# Mutating a nanobody against the HARE-type domain of RNA polymerase subunit delta

The surface the binder covers is a mostly helical face, bordered by loops, on the HTH HARE-type domain of the probable DNA-directed RNA polymerase subunit delta from Listeria welshimeri serovar 6b. The binder is a 125-residue nanobody (VHH).

Target sequence: LSLIDVAHFILEQRKETILFPELVKEIQAFLGLKDAEIRERLVQFYTDMNIDGNFISLGNNMWGLRAW

Starting binder: QVQLQESGGGLVQAGGSLRLSCTTSGFLSSLFALSWFRQAPGEEREFVGAISGSDGSTYYADSVKGRFTISRDNAKNTFYLQMNSLKTEDTAVYYCAAGLWDPDTERFPGGLDYWGQGTQVTVSS

Predicted starting complex, target first:
Amino acid sequence: LSLIDVAHFILEQRKETILFPELVKEIQAFLGLKDAEIRERLVQFYTDMNIDGNFISLGNNMWGLRAW
Amino acid sequence: QVQLQESGGGLVQAGGSLRLSCTTSGFLSSLFALSWFRQAPGEEREFVGAISGSDGSTYYADSVKGRFTISRDNAKNTFYLQMNSLKTEDTAVYYCAAGLWDPDTERFPGGLDYWGQGTQVTVSS
């Protein structure tokens, strides 16, 4: 599972906005990743979220789904 | 939820020293860096330095290198800014902050999400 796929799933379940670092923490918990494992993917994940058309930044690094 | 609280600000004469503390509550994993920023009146907030949660590496703005030192005490959930050889230009409100940190680029990829309230440092001539 990609981090983007897990992010989408988490946001669908929450149905409310979340700060980026809190979203990362939930993804880490969902996938059982160690800090080192998620750290090396973090920059790419943030880039992917900004490029992906399904996510929207609502200011102050709060994120949600565009479909909302 | 993570909260940050600064202390240790005050009035000090030029050439003097001051140590700021930032106490953290809530969980901050090794993914985070803890950082100091400052803002003088009428100016934008300026990066002062950071300490990586992963390996304890420290990073400093050129304007403070050699004079300021960042350290942390994980047992007390506190990190510090030791300021030596203070100049009137160091007068500012100092903030501690935290965000997810990328050591390869030396950047906060998502920005800084947790901020303290600030503590005033005034350096008199």

Numbering is sequential along each chain, with no antibody scheme applied. All structures are models, and every binding outcome is a prediction drawn from them rather than a measurement. Each round mutates the best design so far, initially the starting binder, which cannot be placed reliably on the target.

## Round 1: Phe32Tyr

Once Phe32Tyr is introduced, the nanobody becomes a weaker predicted binder. The mutation adds a hydroxyl to an aromatic ring in CDR1. Neither version docks convincingly, so contacts cannot explain the decline.

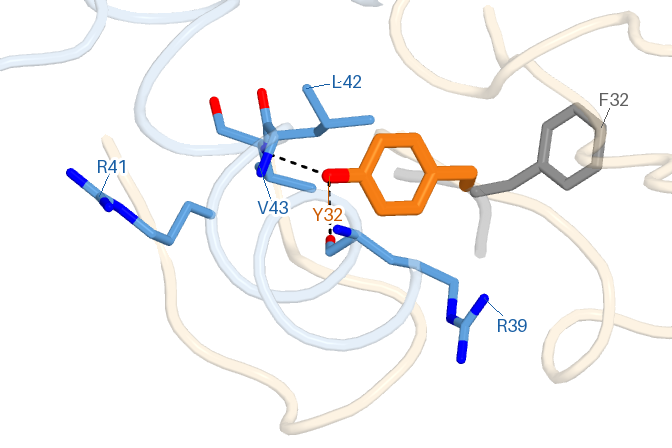
Phe32Tyr, with the old binder laid onto the new pose, shows the old side chain in gray, the new in orange, and target Arg39, Arg41, Leu42 and Val43 in blue. Throughout, dashed lines are the polar contacts of just the one model drawn; the description keeps to bonds found in a majority of the models.

## Round 2: Gly111His

In terms of predicted binding, Gly111His makes the binder inferior to the starting design. A bulky ring in place of glycine may restrict CDR3, but the placement remains too uncertain to tell.

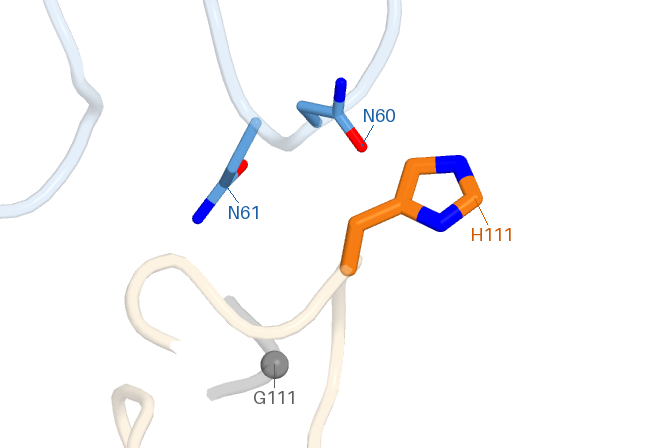
Gly111His is shown with target Asn60 and Asn61.

## Round 3: Leu31Trp

Modeled binding under Leu31Trp is impaired. This CDR1 side chain grows into a large aromatic one, again without a dependable pose to interpret. The starting design stays.

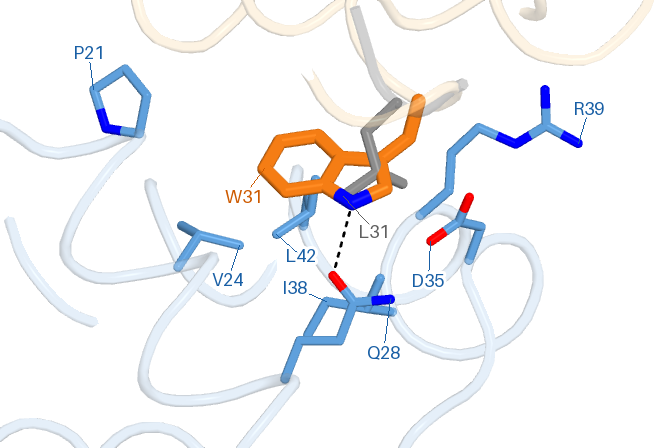
Leu31Trp appears with target residues including Val24, Ile38, Arg39 and Leu42.

## Round 4: Phe32Tyr, Pro109Ile and Leu112Ala

The Phe32Tyr, Pro109Ile and Leu112Ala mutations together greatly enhance predicted affinity, and all three are carried forward. The binder now takes a well-defined position. Its Tyr32 rests on target Pro21, while Ile109 in CDR3 lies against target Leu42, Val43 and Tyr46, a hydrophobic patch suited to a branched aliphatic side chain. Ala112, also in CDR3, makes no consistent contact.

Phe32Tyr is unfavorable alone, so either its effect depends on context or its companions outweigh it. This round cannot divide the credit.

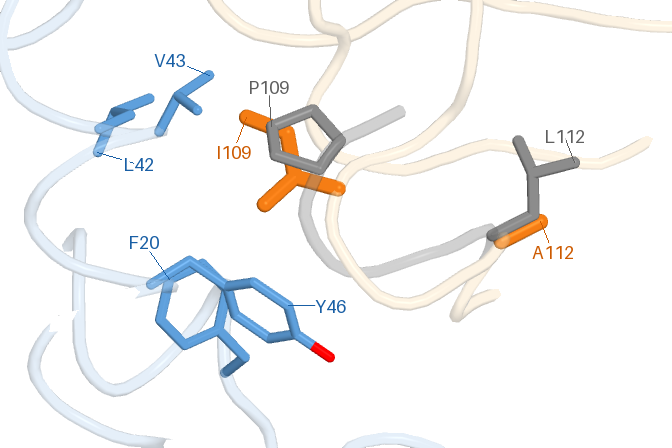
Pro109Ile and Leu112Ala are shown with target Phe20, Leu42, Val43 and Tyr46.

## Round 5: Ser30Asn, Leu31Phe and Gly111Ser

Ser30Asn, Leu31Phe and Gly111Ser in the binder are expected to lower affinity sharply. Beforehand, binder Ser30 hydrogen-bonds to target Asp35 and Arg39, Leu31 nestles among target Asp35, Ile38, Arg39 and Leu42, and Gly111 grazes target Asn61. Afterward, no reliable pose remains. Larger residues may crowd CDR1, though no single mutation can be blamed.

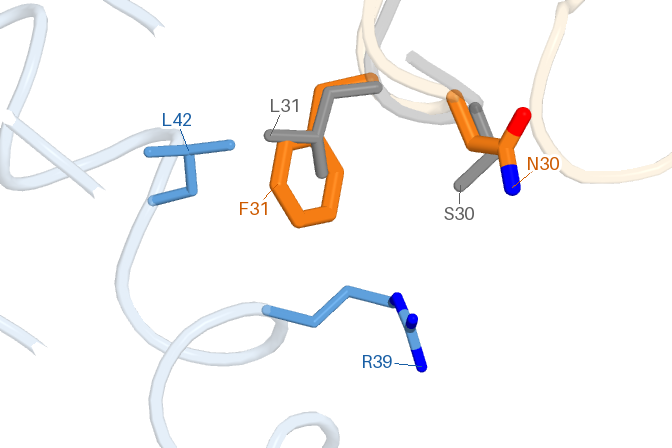
Leu31Phe and Ser30Asn appear with target Arg39 and Leu42, the old binder overlaid on the new pose.

## Round 6: Ser30Gln, Leu31Tyr and Leu100Lys

Once Ser30Gln, Leu31Tyr and Leu100Lys are introduced, the nanobody is predicted to bind far more weakly. Its placement becomes uncertain. Leu100 in CDR3 ordinarily covers target Phe20, Pro21 and Val24, a nonpolar surface that offers lysine's charge no partner. That mismatch is a plausible cause, but the CDR1 mutations may also disrupt contacts around target Asp35 and Arg39.

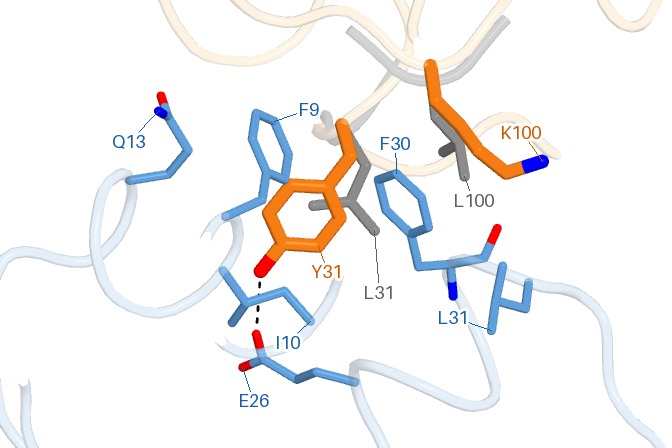
Leu31Tyr and Leu100Lys appear with target residues including Phe9, Ile10, Glu26 and Phe30, the old binder overlaid on the new pose.

## Round 7: Ile109His

For predicted binding, Ile109His leaves the binder far inferior to the best design so far. Isoleucine's fit against target Leu42, Val43 and Tyr46 gives way to an unresolved pose. A flat, polar imidazole is probably a poor substitute on this hydrophobic patch.

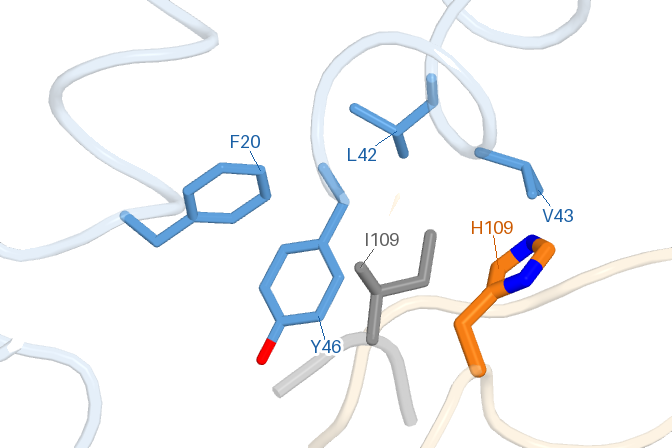
Ile109His is shown with target Phe20, Leu42, Val43 and Tyr46.

## Round 8: Ser29Asn, Asp113Lys and Tyr114Val

Computed binding under Ser29Asn, Asp113Lys and Tyr114Val is severely impaired. Binder Ser29 only brushes target Asp35, but the CDR3 residues do more: Asp113 hydrogen-bonds to target Asn61, Tyr114 to target Glu22, and both lean on target Pro21. Tyr114 also covers target Leu19. The mutant has no trustworthy pose, possibly because reversing a charge and removing a phenol ring dismantle this cluster.

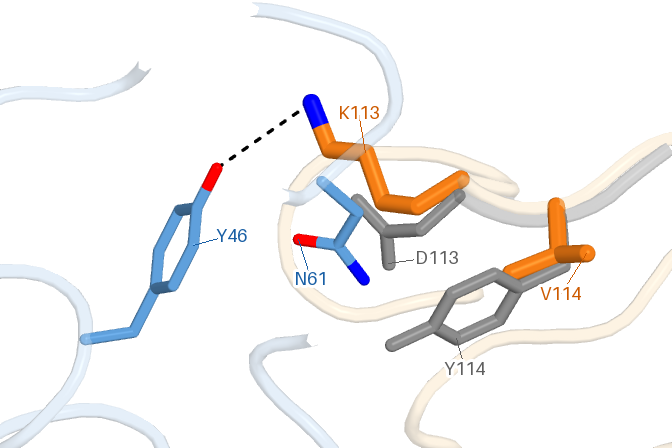
Asp113Lys and Tyr114Val appear with target Tyr46 and Asn61, the old binder overlaid on the new pose.

## Round 9: Ala33Gly

The Ala33Gly mutation enhances predicted affinity and is kept. Neither residue at this CDR1 position touches the target consistently, so contacts do not explain the gain. Removing the methyl group might let neighboring residues settle more comfortably.

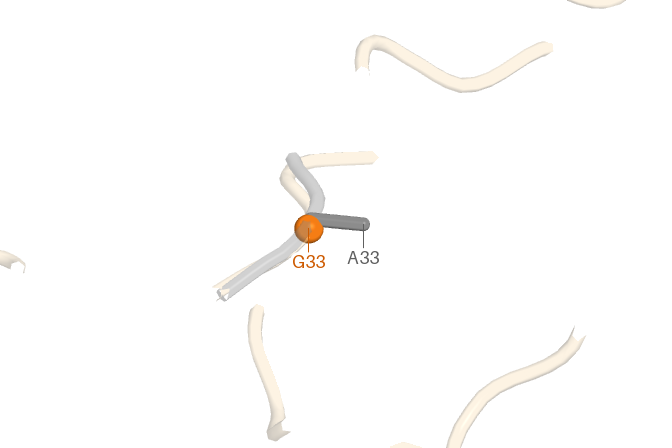
Ala33Gly is shown with no target residue near enough to draw.

## Round 10: Leu31Tyr

Leu31Tyr in the binder is expected to lower affinity. Tyrosine keeps leucine's target partners, reaches target Val24 and Gln28, and hydrogen-bonds to the latter. Elsewhere, binder Gln1 meets target Glu22 and binder Leu100 meets target Leu42. A wider footprint need not be a better one: the ring may fit less comfortably, or its hydrogen bond may not repay the cost of shedding water.

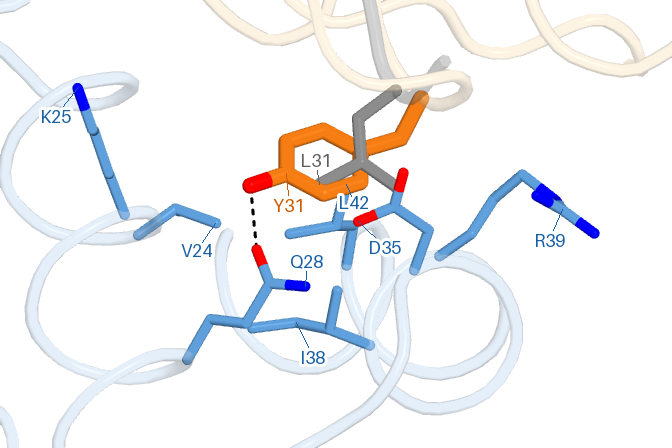
Leu31Tyr appears with target residues including Val24, Gln28, Asp35 and Ile38.

## Round 11: Gly110Ile

Once Gly110Ile is introduced, the nanobody becomes a much weaker binder in the prediction. This CDR3 glycine skims target Tyr46 and Asn61, whereas isoleucine presses against target Phe20 and Tyr46. Binder Leu100 gains target Leu42 and binder Asp113 gains target Leu19, but binder Asp102 loses target Val43 and binder Ile109 loses target Tyr46. The added bulk seems to displace its neighbor from a useful contact.

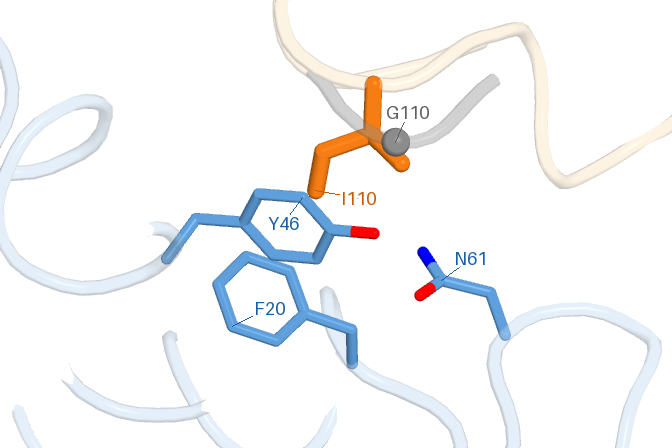
Gly110Ile is shown with target Phe20, Tyr46 and Asn61.

## Round 12: Leu31Lys

In terms of modeled binding, Leu31Lys puts the binder far below the best design so far. The pose is no longer dependable. Although target Asp35 is nearby, leucine's site also includes nonpolar Ile38 and Leu42 and positive Arg39, probably poor surroundings for lysine.

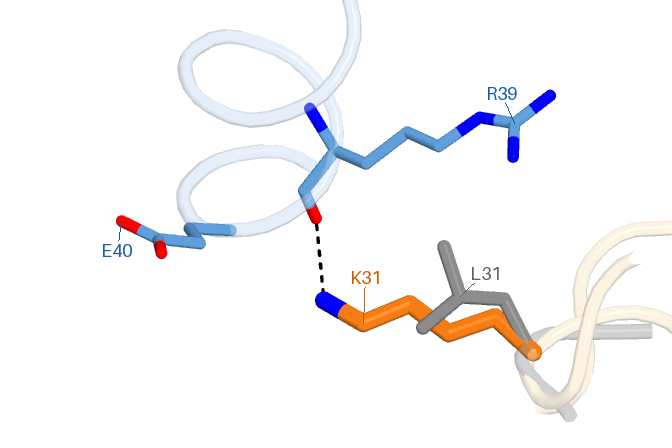
Leu31Lys appears with target Arg39 and Glu40, the old binder overlaid on the new pose.

## Round 13: Ser54Trp

Predicted binding under Ser54Trp is roughly preserved, and the mutation is not kept. In CDR2, tryptophan lies against target Arg39, which serine scarcely reaches. Binder Ser29 gains a hydrogen bond to target Asp35, and binder Asp113 meets target Leu19. However, binder Ser30 loses its hydrogen bonds to target Asp35 and Arg39, and binder Leu31 leaves target Ile38. Gains and losses appear to cancel.

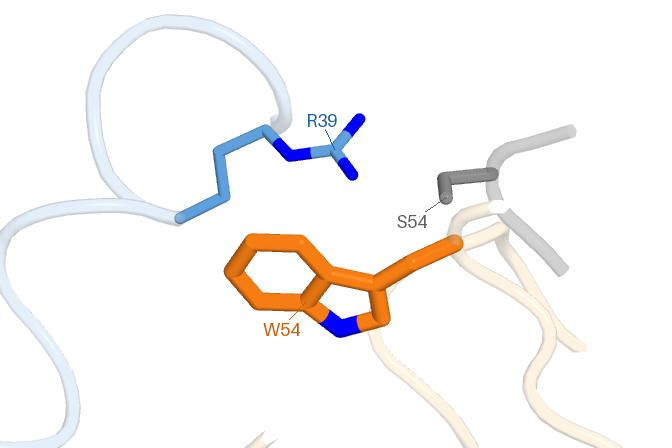
Ser54Trp is shown with target Arg39.

## Round 14: Ile109Pro

The Ile109Pro mutation greatly reduces predicted affinity. Restoring the starting proline removes a side chain that here touches target Phe20, Leu42, Val43 and Tyr46, and docking becomes uncertain. This reversal isolates Ile109 as an important part of the round 4 combination. Proline's shorter reach and constrained backbone could both matter.

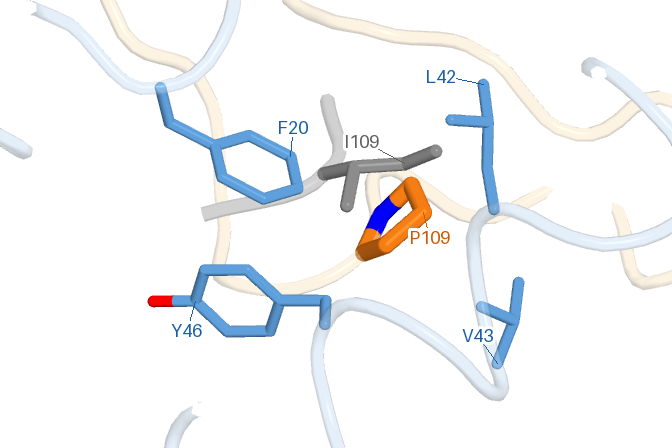
Ile109Pro appears with target Phe20, Leu42, Val43 and Tyr46.

## Round 15: Leu31Arg, Leu100Trp and Gly110Leu

Leu31Arg, Leu100Trp and Gly110Leu are expected to lower affinity steeply. The mutant cannot be placed with confidence. Arginine may repel target Arg39, tryptophan may overfill the site at target Phe20, Pro21 and Val24, and leucine adds bulk where isoleucine already fares poorly. Their separate effects are unknown.

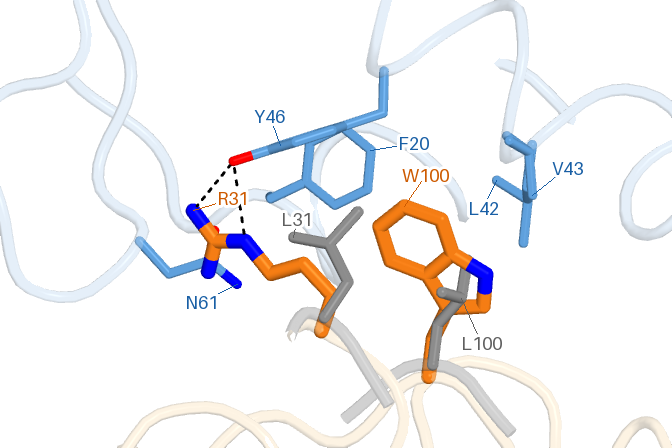
Leu31Arg and Leu100Trp appear with target residues including Phe20, Leu42 and Tyr46, the old binder overlaid on the new pose.

## Round 16: Ser29Asn, Ser30Lys and Ser54Glu

Once Ser29Asn, Ser30Lys and Ser54Glu are introduced, predicted binding weakens. Binder Asn29 hydrogen-bonds to target Asp35, but Lys30 gives up serine's hydrogen bonds, and Glu54 hardly reaches target Arg39 despite their opposite charges. Binder Leu31 also slips off target Asp35 and Ile38, and binder Ile109 off target Val43. New contacts, from binder Phe27 to target Lys25 and a backbone hydrogen bond between binder Trp101 and target Arg39, apparently do not compensate.

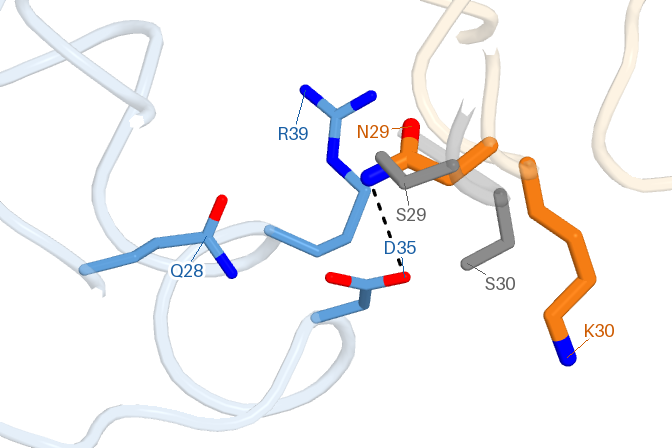
Ser29Asn and Ser30Lys are shown with target Gln28, Asp35 and Arg39.

## Round 17: Ser54Lys

In terms of predicted binding, Ser54Lys makes the binder superior to the best design so far, and it is carried forward. A glancing contact with target Arg39 becomes side-chain packing. Both residues are positive, so the benefit plausibly comes from lysine's methylene chain lying along arginine while its charge stays in water. Tryptophan also reaches this arginine, but flexible lysine seems to do so without unsettling binder Ser30.

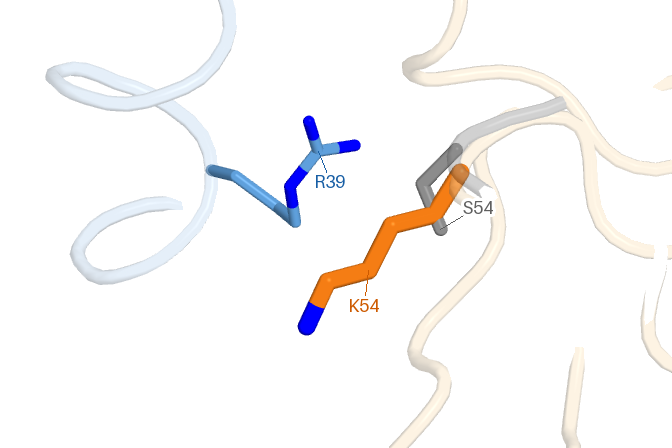
Ser54Lys appears with target Arg39.

## Round 18: Ser29Asn

Modeled binding under Ser29Asn is essentially preserved, and serine stays. Asparagine rests against target Asp35 and hydrogen-bonds to it, where serine makes only light contact. The new bond may simply replace comparable bonds to water.

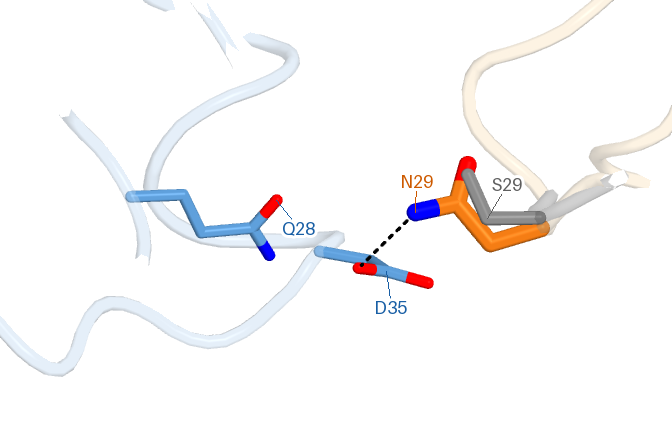
Ser29Asn is shown with target Gln28 and Asp35.

## Round 19: Ile109Leu

The Ile109Leu mutation reduces predicted affinity and is dropped. Leucine retains target Leu42, touches target Phe20 and forms a backbone hydrogen bond with target Asn61, but loses target Val43 and Tyr46. Since the two isomers are similarly hydrophobic, side-chain shape probably makes the difference.

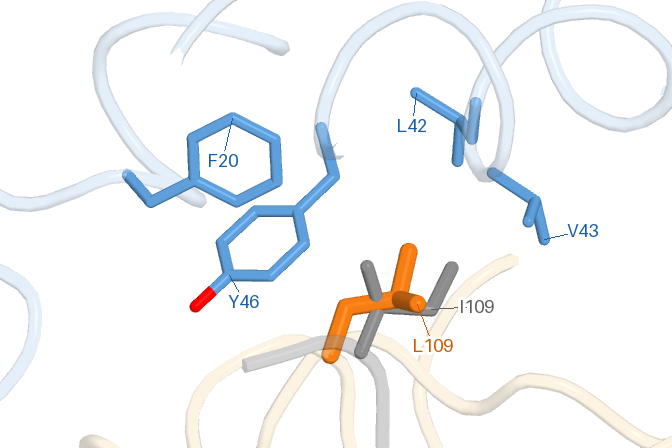
Ile109Leu appears with target Phe20, Leu42, Val43 and Tyr46.

## The resulting design

The best design overall comes from round 17 and carries Phe32Tyr, Ala33Gly, Ser54Lys, Pro109Ile and Leu112Ala. It has a confidently modeled interface and is predicted to bind far better than the starting nanobody.

Final sequence: QVQLQESGGGLVQAGGSLRLSCTTSGFLSSLYGLSWFRQAPGEEREFVGAISGKDGSTYYADSVKGRFTISRDNAKNTFYLQMNSLKTEDTAVYYCAAGLWDPDTERFIGGADYWGQGTQVTVSS

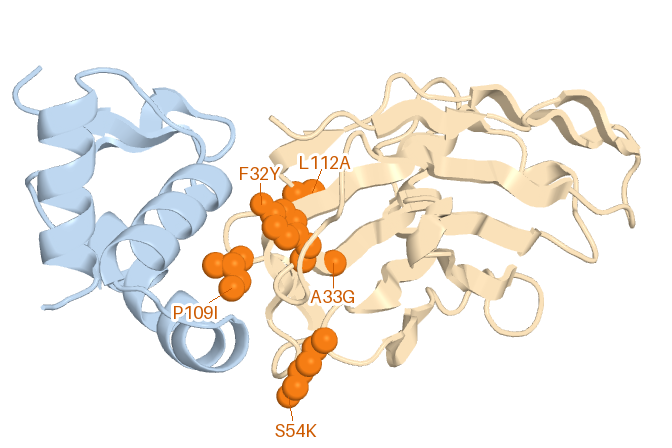
The whole final complex shows the target in pale blue and the binder in pale orange, with side chains that differ from the start as orange spheres.

## What this target wants from a binder

The predictions favor well-fitted aliphatic side chains on the target's helices. The clearest case is binder Ile109 on target Leu42, Val43 and Tyr46, where histidine, proline and even leucine fare worse. At binder position 31, against target Asp35, Ile38 and Arg39, leucine is preferred to aromatic or positive residues. Binder Leu100 covers target Phe20, Pro21 and Val24, though it is never mutated alone.

Around these, the favored design keeps a small Ser30 hydrogen-bonded to target Asp35 and Arg39, Asp113 bonded to target Asn61, and aromatic Tyr114 on target Leu19 and Pro21 with a bond to target Glu22. Support for these three comes from combined mutations only. Binder Tyr32, Asp102 and Pro103 add packing on target Pro21, Val43 and Arg39, respectively. The predictions also favor a long, flexible lysine at binder position 54 and glycine at 33.

They argue against bulk at binder Gly110, charge at the hydrophobic positions, and new contacts that come at the expense of established ones.